A nanobody against a DUF3634 family protein

The surface this nanobody covers combines a loop near the target's N-terminus, the face of neighbouring strands and a cluster of basic side chains. The target is a DUF3634 family protein from Puniceicoccales.

Target sequence: MKIASTIRRFLPGTAFVIEIRQGEIRQHSSQKIPSPFLSTLKDKLESEAIESGAIYGVRQSNNITLAFSKEIPKNMRQPLLNTWHIHKQKFR

Starting nanobody: QVQLVESGGGLVQAGGSLKVSCAASGRTISTDTMAWFRQAPGKEREFVSGINGNGITWYADSVKGRFTISRDNTKNTVSLQMDSLKPEDTAVYYCAADDDRDSYSTEPEDYDYWGQGTQVTVSS

In silico complex, binder last:
């Protein structure tokens, strides 16, 4: 299993990394990630039995856009983006 | 059947500029995650820059601020503008593609298609 997420949090433009290891979340973030987003993420990870992967919050102009490691199923990604959009104003 | 073909490599003086381009055939890359990697003699292939289908760009620390990745969907190409070149940038530059739209990977294993490479040589 490749280790990619920790190095990326030092790149300019990365606001947070949410690592999934053995089904457990580990977050590296400059600010508090909104609890409703994390709760939705945890529910989806359990439902899809995702054991590893990463979700990145990347600063793009005045916005934060999500990106995903390959372990995050494609059908999970747009719903996570939608949930992020709802709560992103709480992330400063 | 899928081909990525790099072009634009060459010899340039330190401090100079060069643009390398990657043209894709057999596959539309407009929503792919695309990346440039490079390999210098005796070294491991290393990540240089990426652009995904959502327009996120990212760079290795060693090139940030000097290199700019861009995509031209009308030409089915991705390009890397390289400014303020240093001898340390001397390498074969490879274009790579991943059909995943919203990836953010620096790992070669995450890319399915590769070009043959183009040599960039920066002399002091």
């Amino acid at each position: 299993m490749k280790i990619a997420s920790t190095i990326r949090r030092f790149l300019p433009g990365t606001a947070f990394v949410i690592e999934i290891r053995q089904g457990e979340i580990r977050q590296h973030s400059s600010q508090k990630i909104p609890s409703p987003f994390l709760s939705t993420l945890k529910d989806k990870l359990e439902s899809e039995a995702i054991e590893s992967g990463a979700i990145y919050g990347v600063r793009q102009s005045n916005n934060i856009t999500l990106a995903f490691s390959k372990e995050i199923p494609k059908n999970m990604r747009q719903p996570l983006l939608n949930t992020w959009h709802i709560h992103k104003q709480k992330f400063r | 059947q899928v081909q990525l073909v790099e072009s634009g490599g060459g010899l340039v003086q330190a401090g100079g500029s060069l643009k390398v381009s990657c043209a894709a055939s057999g596959r539309t890359i407009s929503t792919d995650t695309m990346a440039w990697f490079r390999q210098a003699p005796g070294k491991e292939r290393e990540f240089v820059s990426g652009i995904n289908g959502n327009g996120i760009t990212w760079y290795a620390d060693s090139v940030k601020g000097r290199f700019t990745i861009s995509r031209d969907n009308t030409k089915n190409t991705v390009s890397l503008q390289m400014d303020s070149l240093k001898p340390e940038d001397t390498a074969v530059y490879y274009c790579a593609a991943d059909d995943d739209r919203d990836s953010y990977s620096t790992e070669p294993e995450d890319y399915d298609y590769w070009g043959q490479g183009t040599q960039v040589t920066v002399s002091s």

Numbering is sequential along each chain and follows no antibody scheme. Every structure and effect described here rests on a computer model's assessment of the interface, not on measurement.

At the start, the binder's CDR3 supplies most contacts. Its Asp98, Asp99 and Asp100 form salt bridges with target Lys70, Lys74 and Arg77, respectively, while its Asp102 and Tyr104 lie against the strands. Each variant is compared with the parent sequence, meaning the best design so far.

With Asp100Trp + Thr106Trp installed, the nanobody is predicted to be a far inferior binder. In the parent, Asp100 pairs with target Arg77, and Thr106, also in CDR3, grazes target Arg8. The variant cannot be placed reliably, perhaps because it gives up a salt bridge while adding two bulky rings.

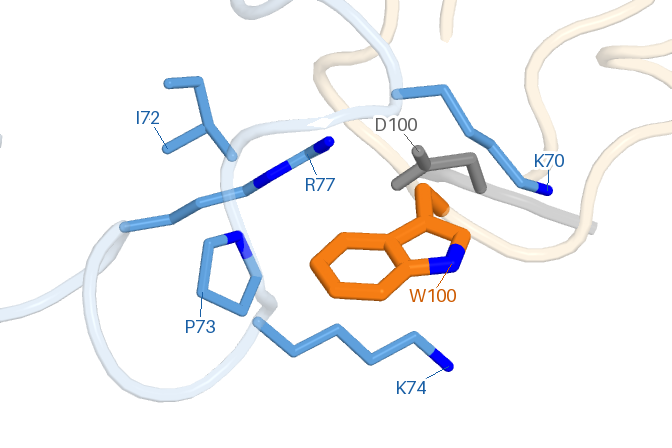
Asp100Trp near target Lys70, Lys74 and Arg77, with the old side chain gray, the new one orange and target residues blue. Only one of the repeated predictions is pictured each time, with dashes for its possible hydrogen bonds; some don't hold up in repeat predictions, and the text doesn't count them.

In the Trp58Phe + Thr106Ser variant, predicted recognition of the target is better. Trp58 in CDR2 has no lasting contact, whereas Phe58 and Ser106 both rest against target Leu11. Framework Phe47 joins them, framework Asp61 meets target Pro12, and Asp102 adds packing against target Arg77. The smaller side chains may together let the target loop settle closer. This variant becomes the parent sequence.

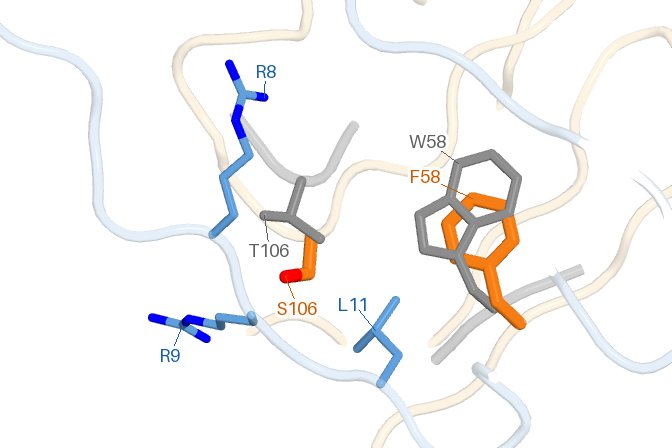
Trp58Phe + Thr106Ser beside target Arg8, Arg9 and Leu11.

In our computational screen, Phe58Val + Asp100Trp is predicted to weaken binding greatly. The edits remove both the ring touching target Leu11 and the carboxylate paired with target Arg77, and no dependable complex emerges. Either loss could be responsible.

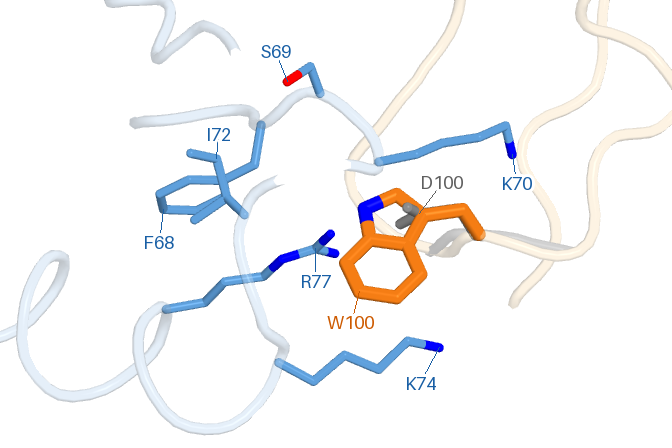
Asp100Trp, laid onto the parent's pose, near target Phe68, Lys70 and Arg77.

For Asp100Glu + Asp110His, the predicted direction of binding is steeply downward. Glutamate keeps the charge that pairs with target Arg77 but lengthens its reach, while histidine replaces a CDR3 acid lying against target Lys70. The binding mode becomes uncertain, suggesting that side-chain length at 100 or negative charge at 110 matters.

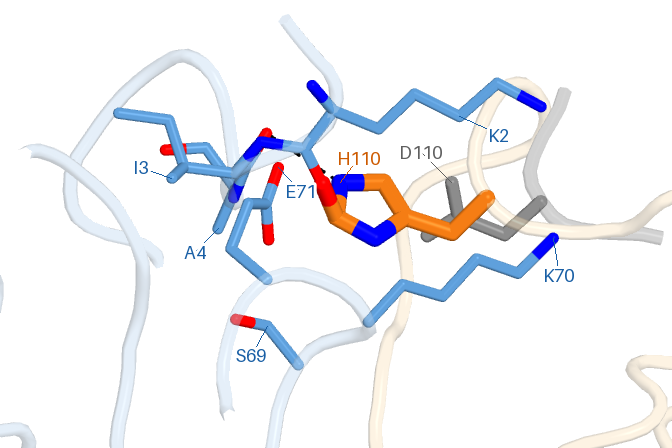
Asp110His near target Ser69, Lys70 and Glu71.

Given Tyr104His + Glu107Asp, predicted binding drops sharply. Tyr104 covers target Leu11, Tyr56, Val58 and Ala67 and hydrogen-bonds to Thr14, whereas Glu107 in CDR3 only brushes target Ile7 and Arg9. The model finds no convincing arrangement. A smaller, more polar ring plausibly suits this hydrophobic patch poorly, though that edit is not tested alone.

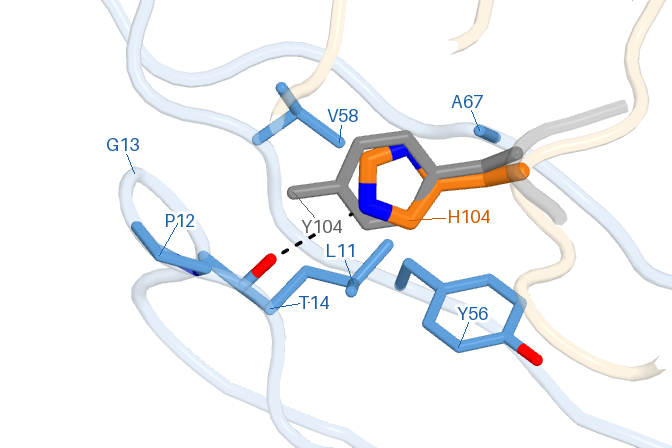
Tyr104His among target Thr14, Tyr56, Val58 and Ala67.

Benchmarked against the parent sequence, Phe58Tyr + Asp98Pro ranks far lower for predicted binding. Tyrosine adds a hydroxyl to the ring beside target Leu11. Proline removes the salt bridge to target Lys70 and constrains the CDR3 backbone. Without a trustworthy structure, these possible costs cannot be separated.

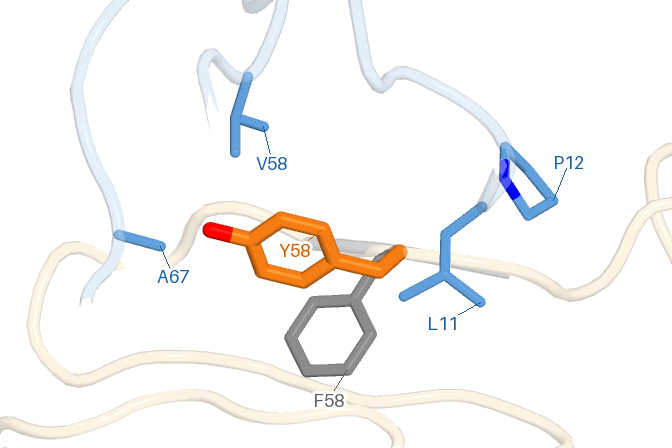
Phe58Tyr beside target Leu11 and Pro12.

With Ser106Val + Pro108Glu installed, the nanobody is expected to be an inferior binder. Val106 keeps the contact with target Leu11 and adds Ile7, while CDR3 position 108 makes no consistent contact before or after. The contacts do not explain the decline, which might instead reflect a change in the loop's preferred shape.

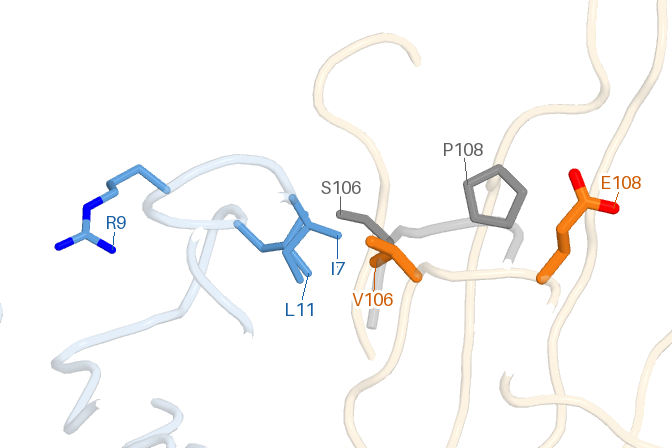
Ser106Val + Pro108Glu with target Ile7, Arg9 and Leu11.

In the Asp98Glu + Glu107Arg variant, modelled recognition improves. Glu98 gives up the salt bridge to target Lys70 and only skims it. Arg107, replacing a scarcely engaged glutamate, hydrogen-bonds to target Ser5 and the Thr6 backbone and lies along Thr6 and Arg8. These gains may outweigh the lost bridge and the like charge of Arg8. Both edits are carried forward.

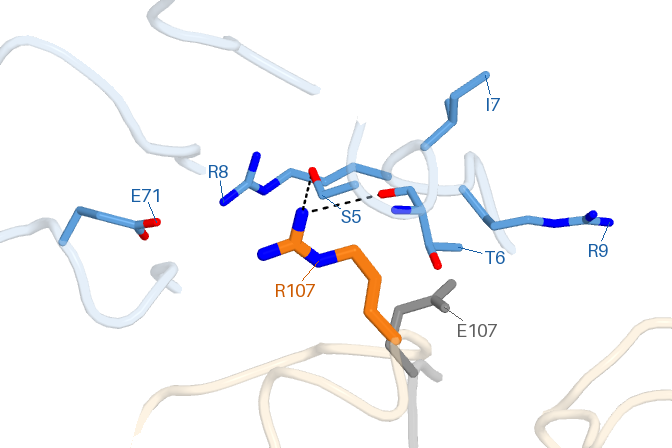
Glu107Arg beside target Ser5, Thr6 and Arg8.

Our screen predicts that Asp100Asn + Arg101Ala strengthens binding. Asn100 trades the salt bridge for hydrogen bonds to target Arg77 and the Phe68 backbone, since an amide can donate as well as accept. Neighbouring position 101 has no stable contact in either form, though removing its positive charge could help near a basic surface. Glu98 now rests on target Lys70, while Asp102 loses its packing on Arg77 but keeps the salt bridge. This is the new parent sequence.

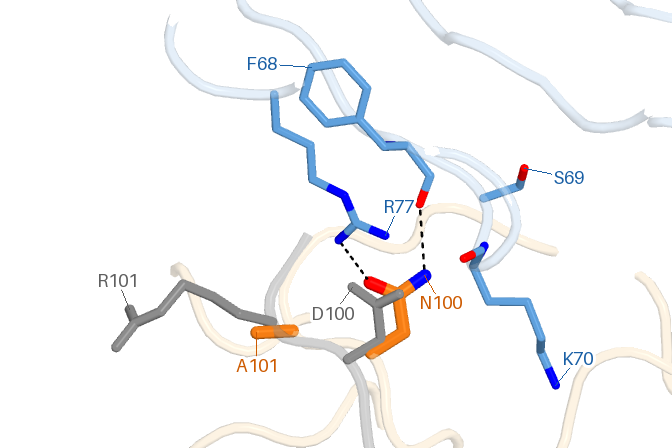
Asp100Asn + Arg101Ala near target Phe68 and Arg77.

For Ser103Gly + Glu109Ser, the computed trend in binding is strongly downward. CDR3 position 103 grazes target Ala67 and Phe68 either way. Position 109 loses its light touch on target Ala4, Ser5 and Thr6, and Arg107 no longer lies against target Arg8. These changes seem small for the effect, so added loop flexibility may contribute.

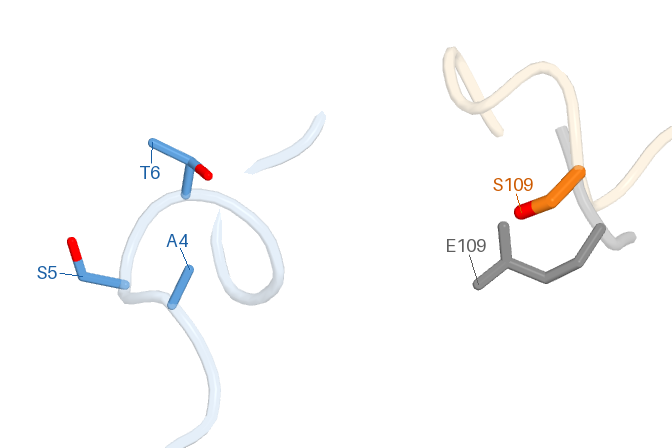
Glu109Ser near target Ala4, Ser5 and Thr6.

Given Asp102Glu + Arg107Ser, expected binding falls steeply. Asp102 rests on target Phe68, shares a backbone hydrogen bond with it and pairs with Arg77, a geometry that a longer acid may not fit. Serine also lacks the reach of Arg107 along target Thr6 and Arg8. The variant's position on the target is unresolved.

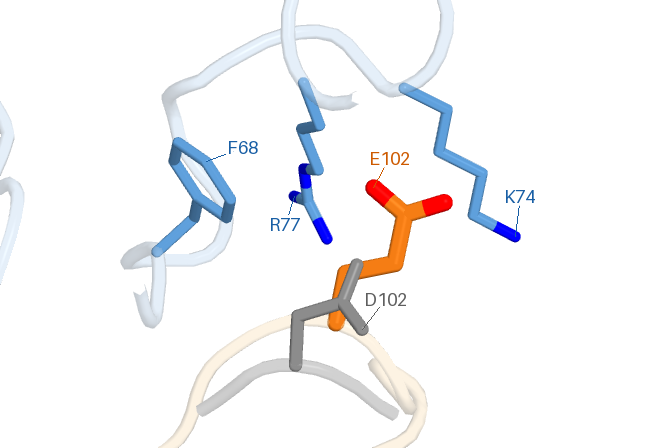
Asp102Glu, laid onto the parent's pose, near target Phe68, Lys74 and Arg77.

Set against the parent sequence, Asp102Glu + Tyr104Ala ranks much lower for predicted binding. Besides lengthening the acid at target Arg77, it removes the ring that covers target Tyr56, Val58 and Ala67 and the hydroxyl that reaches Thr14. No reliable complex forms in the model, plausibly because two central contacts change together.

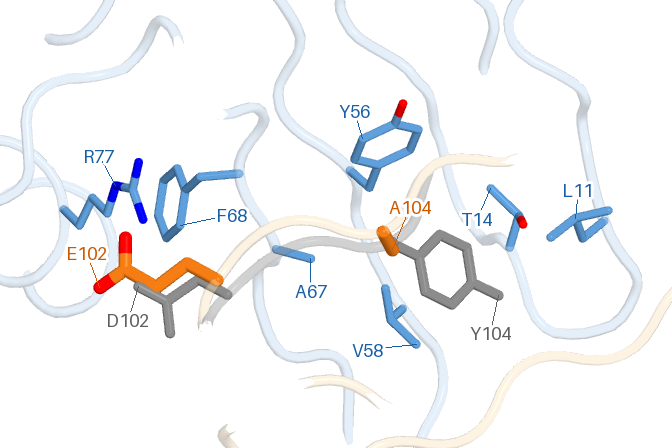
Asp102Glu + Tyr104Ala, laid onto the parent's pose, with target Thr14, Tyr56, Phe68 and Arg77.

With Ile56Ala + Glu109Phe installed, the nanobody is predicted to be a much poorer binder. Ile56 in CDR2 leans on target Gln60, which alanine hardly reaches. Phe109 finds no persistent partner in place of target Ala4, Ser5 and Thr6. Arg107 again loses its packing on target Arg8, hinting that Glu109 helps position it.

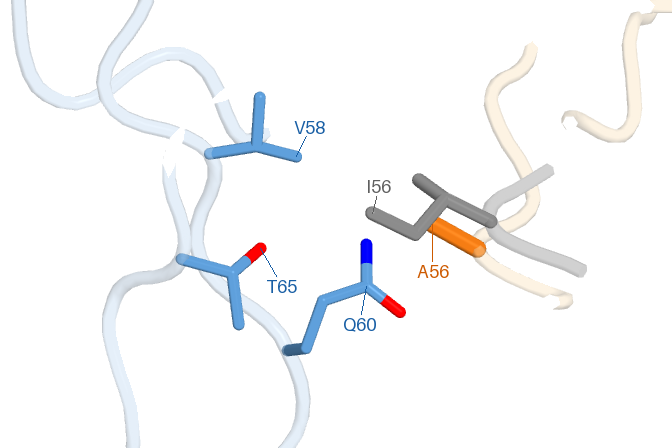
Ile56Ala beside target Val58, Gln60 and Thr65.

In the Glu98Met + Glu109Asp variant, predicted recognition is far poorer. Methionine removes the negative charge next to target Lys70, and aspartate shortens the side chain that brushes target Ala4, Ser5 and Thr6. The model cannot settle on a binding mode, so either edit may be at fault.

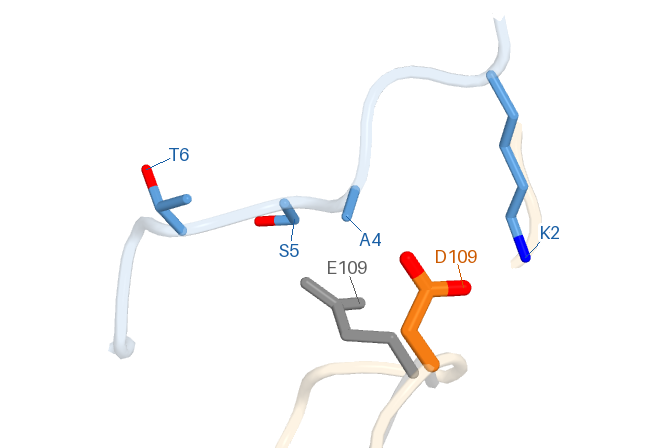
Glu109Asp, laid onto the parent's pose, near target Ala4, Ser5 and Thr6.

In our screen, Asp102Pro + Tyr104Leu is predicted to weaken binding severely. Proline has neither a charge for target Arg77 nor a backbone NH to offer near Phe68. Leucine is hydrophobic enough for the strand face but cannot hydrogen-bond to target Thr14 through its side chain. No credible placement is found.

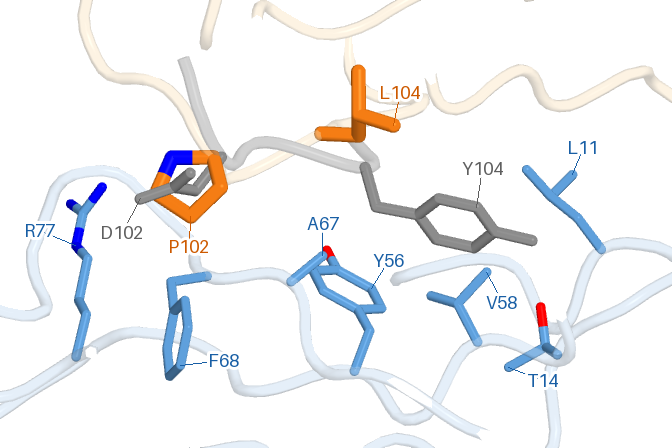
Asp102Pro + Tyr104Leu, laid onto the parent's pose, with target Thr14, Val58, Phe68 and Arg77.

For Phe58Leu + Ser106Thr, predicted binding moves sharply downward. Both parent residues touch target Leu11, and the edits replace a flat ring with a branched chain and restore the starting threonine. The resulting complex is uncertain, suggesting that shape matters here as well as hydrophobicity.

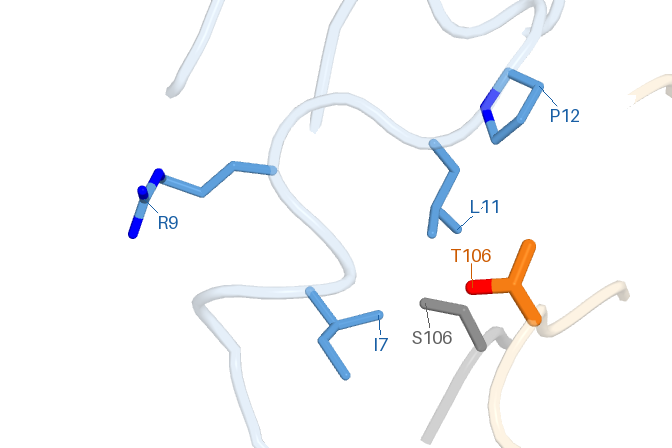
Ser106Thr near target Ile7, Arg9 and Leu11.

Given Tyr104Phe + Arg107Ser, computed binding drops greatly. Phe104 still covers target Tyr56, Val58 and Ala67 and also touches Leu11, but the hydrogen bond to Thr14 is gone. Ser107 loses target Thr6 and only skims Arg8. Keeping the ring is therefore not enough in this pairing, although the two losses cannot be weighed separately.

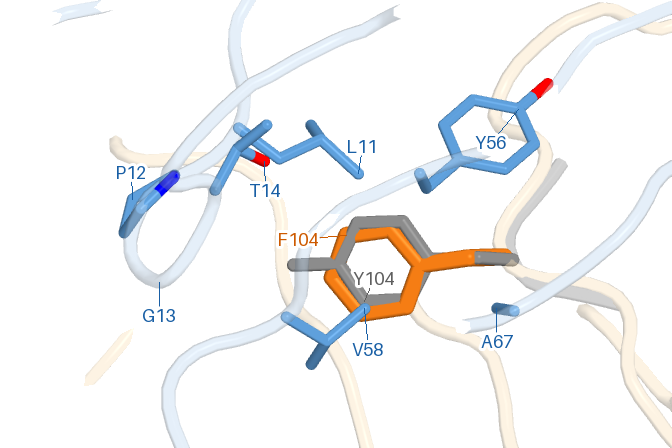
Tyr104Phe among target Leu11, Thr14, Tyr56, Val58 and Ala67.

The best design overall carries Trp58Phe + Asp98Glu + Asp100Asn + Arg101Ala + Thr106Ser + Glu107Arg. Its predicted binding is far better than that of the starting nanobody, and its interface is modelled with confidence.

Final nanobody: QVQLVESGGGLVQAGGSLKVSCAASGRTISTDTMAWFRQAPGKEREFVSGINGNGITFYADSVKGRFTISRDNTKNTVSLQMDSLKPEDTAVYYCAAEDNADSYSSRPEDYDYWGQGTQVTVSS

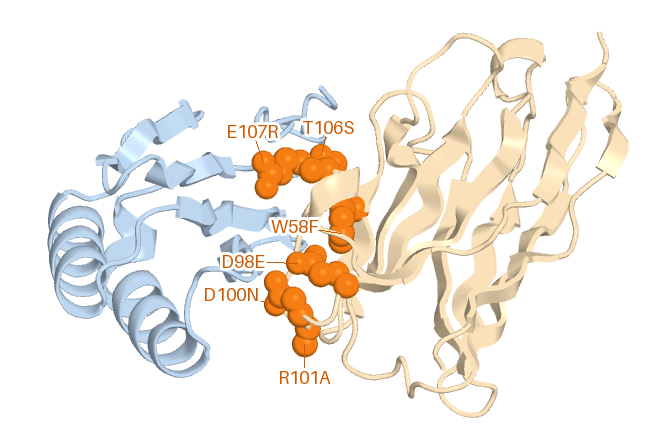
The whole final complex, with the target pale blue, the binder pale orange and side chains that differ from the start as orange spheres.

Since edits always come in pairs, preferences at single positions remain inferences. On the target's strand face, the predictions favor binder Tyr104, with a ring for Tyr56, Val58 and Ala67 and a hydroxyl for Thr14, and binder Ile56 against Gln60. Around target Leu11 they favor Phe58 and a small Ser106 alongside Phe47, with framework Asp61 and Lys64 meeting target Pro12.

At target Phe68 and Arg77, they favor short polar side chains, an amide at binder position 100 and an aspartate at 102. Binder acids Glu98, Asp110 and Asp112 attend target Lys70, and Asp110 also forms a salt bridge with target Arg8. Along the target's N-terminal loop, the long Arg107 is favored despite its charge, with Glu109 retained nearby.

The predictions argue against tryptophan at 100, longer acids at 100 or 102, proline at 98 or 102, and replacing Tyr104 or Glu109. Even conservative swaps appear in variants with much weaker predicted binding, so this surface seems to ask for the right length and shape as much as the right charge.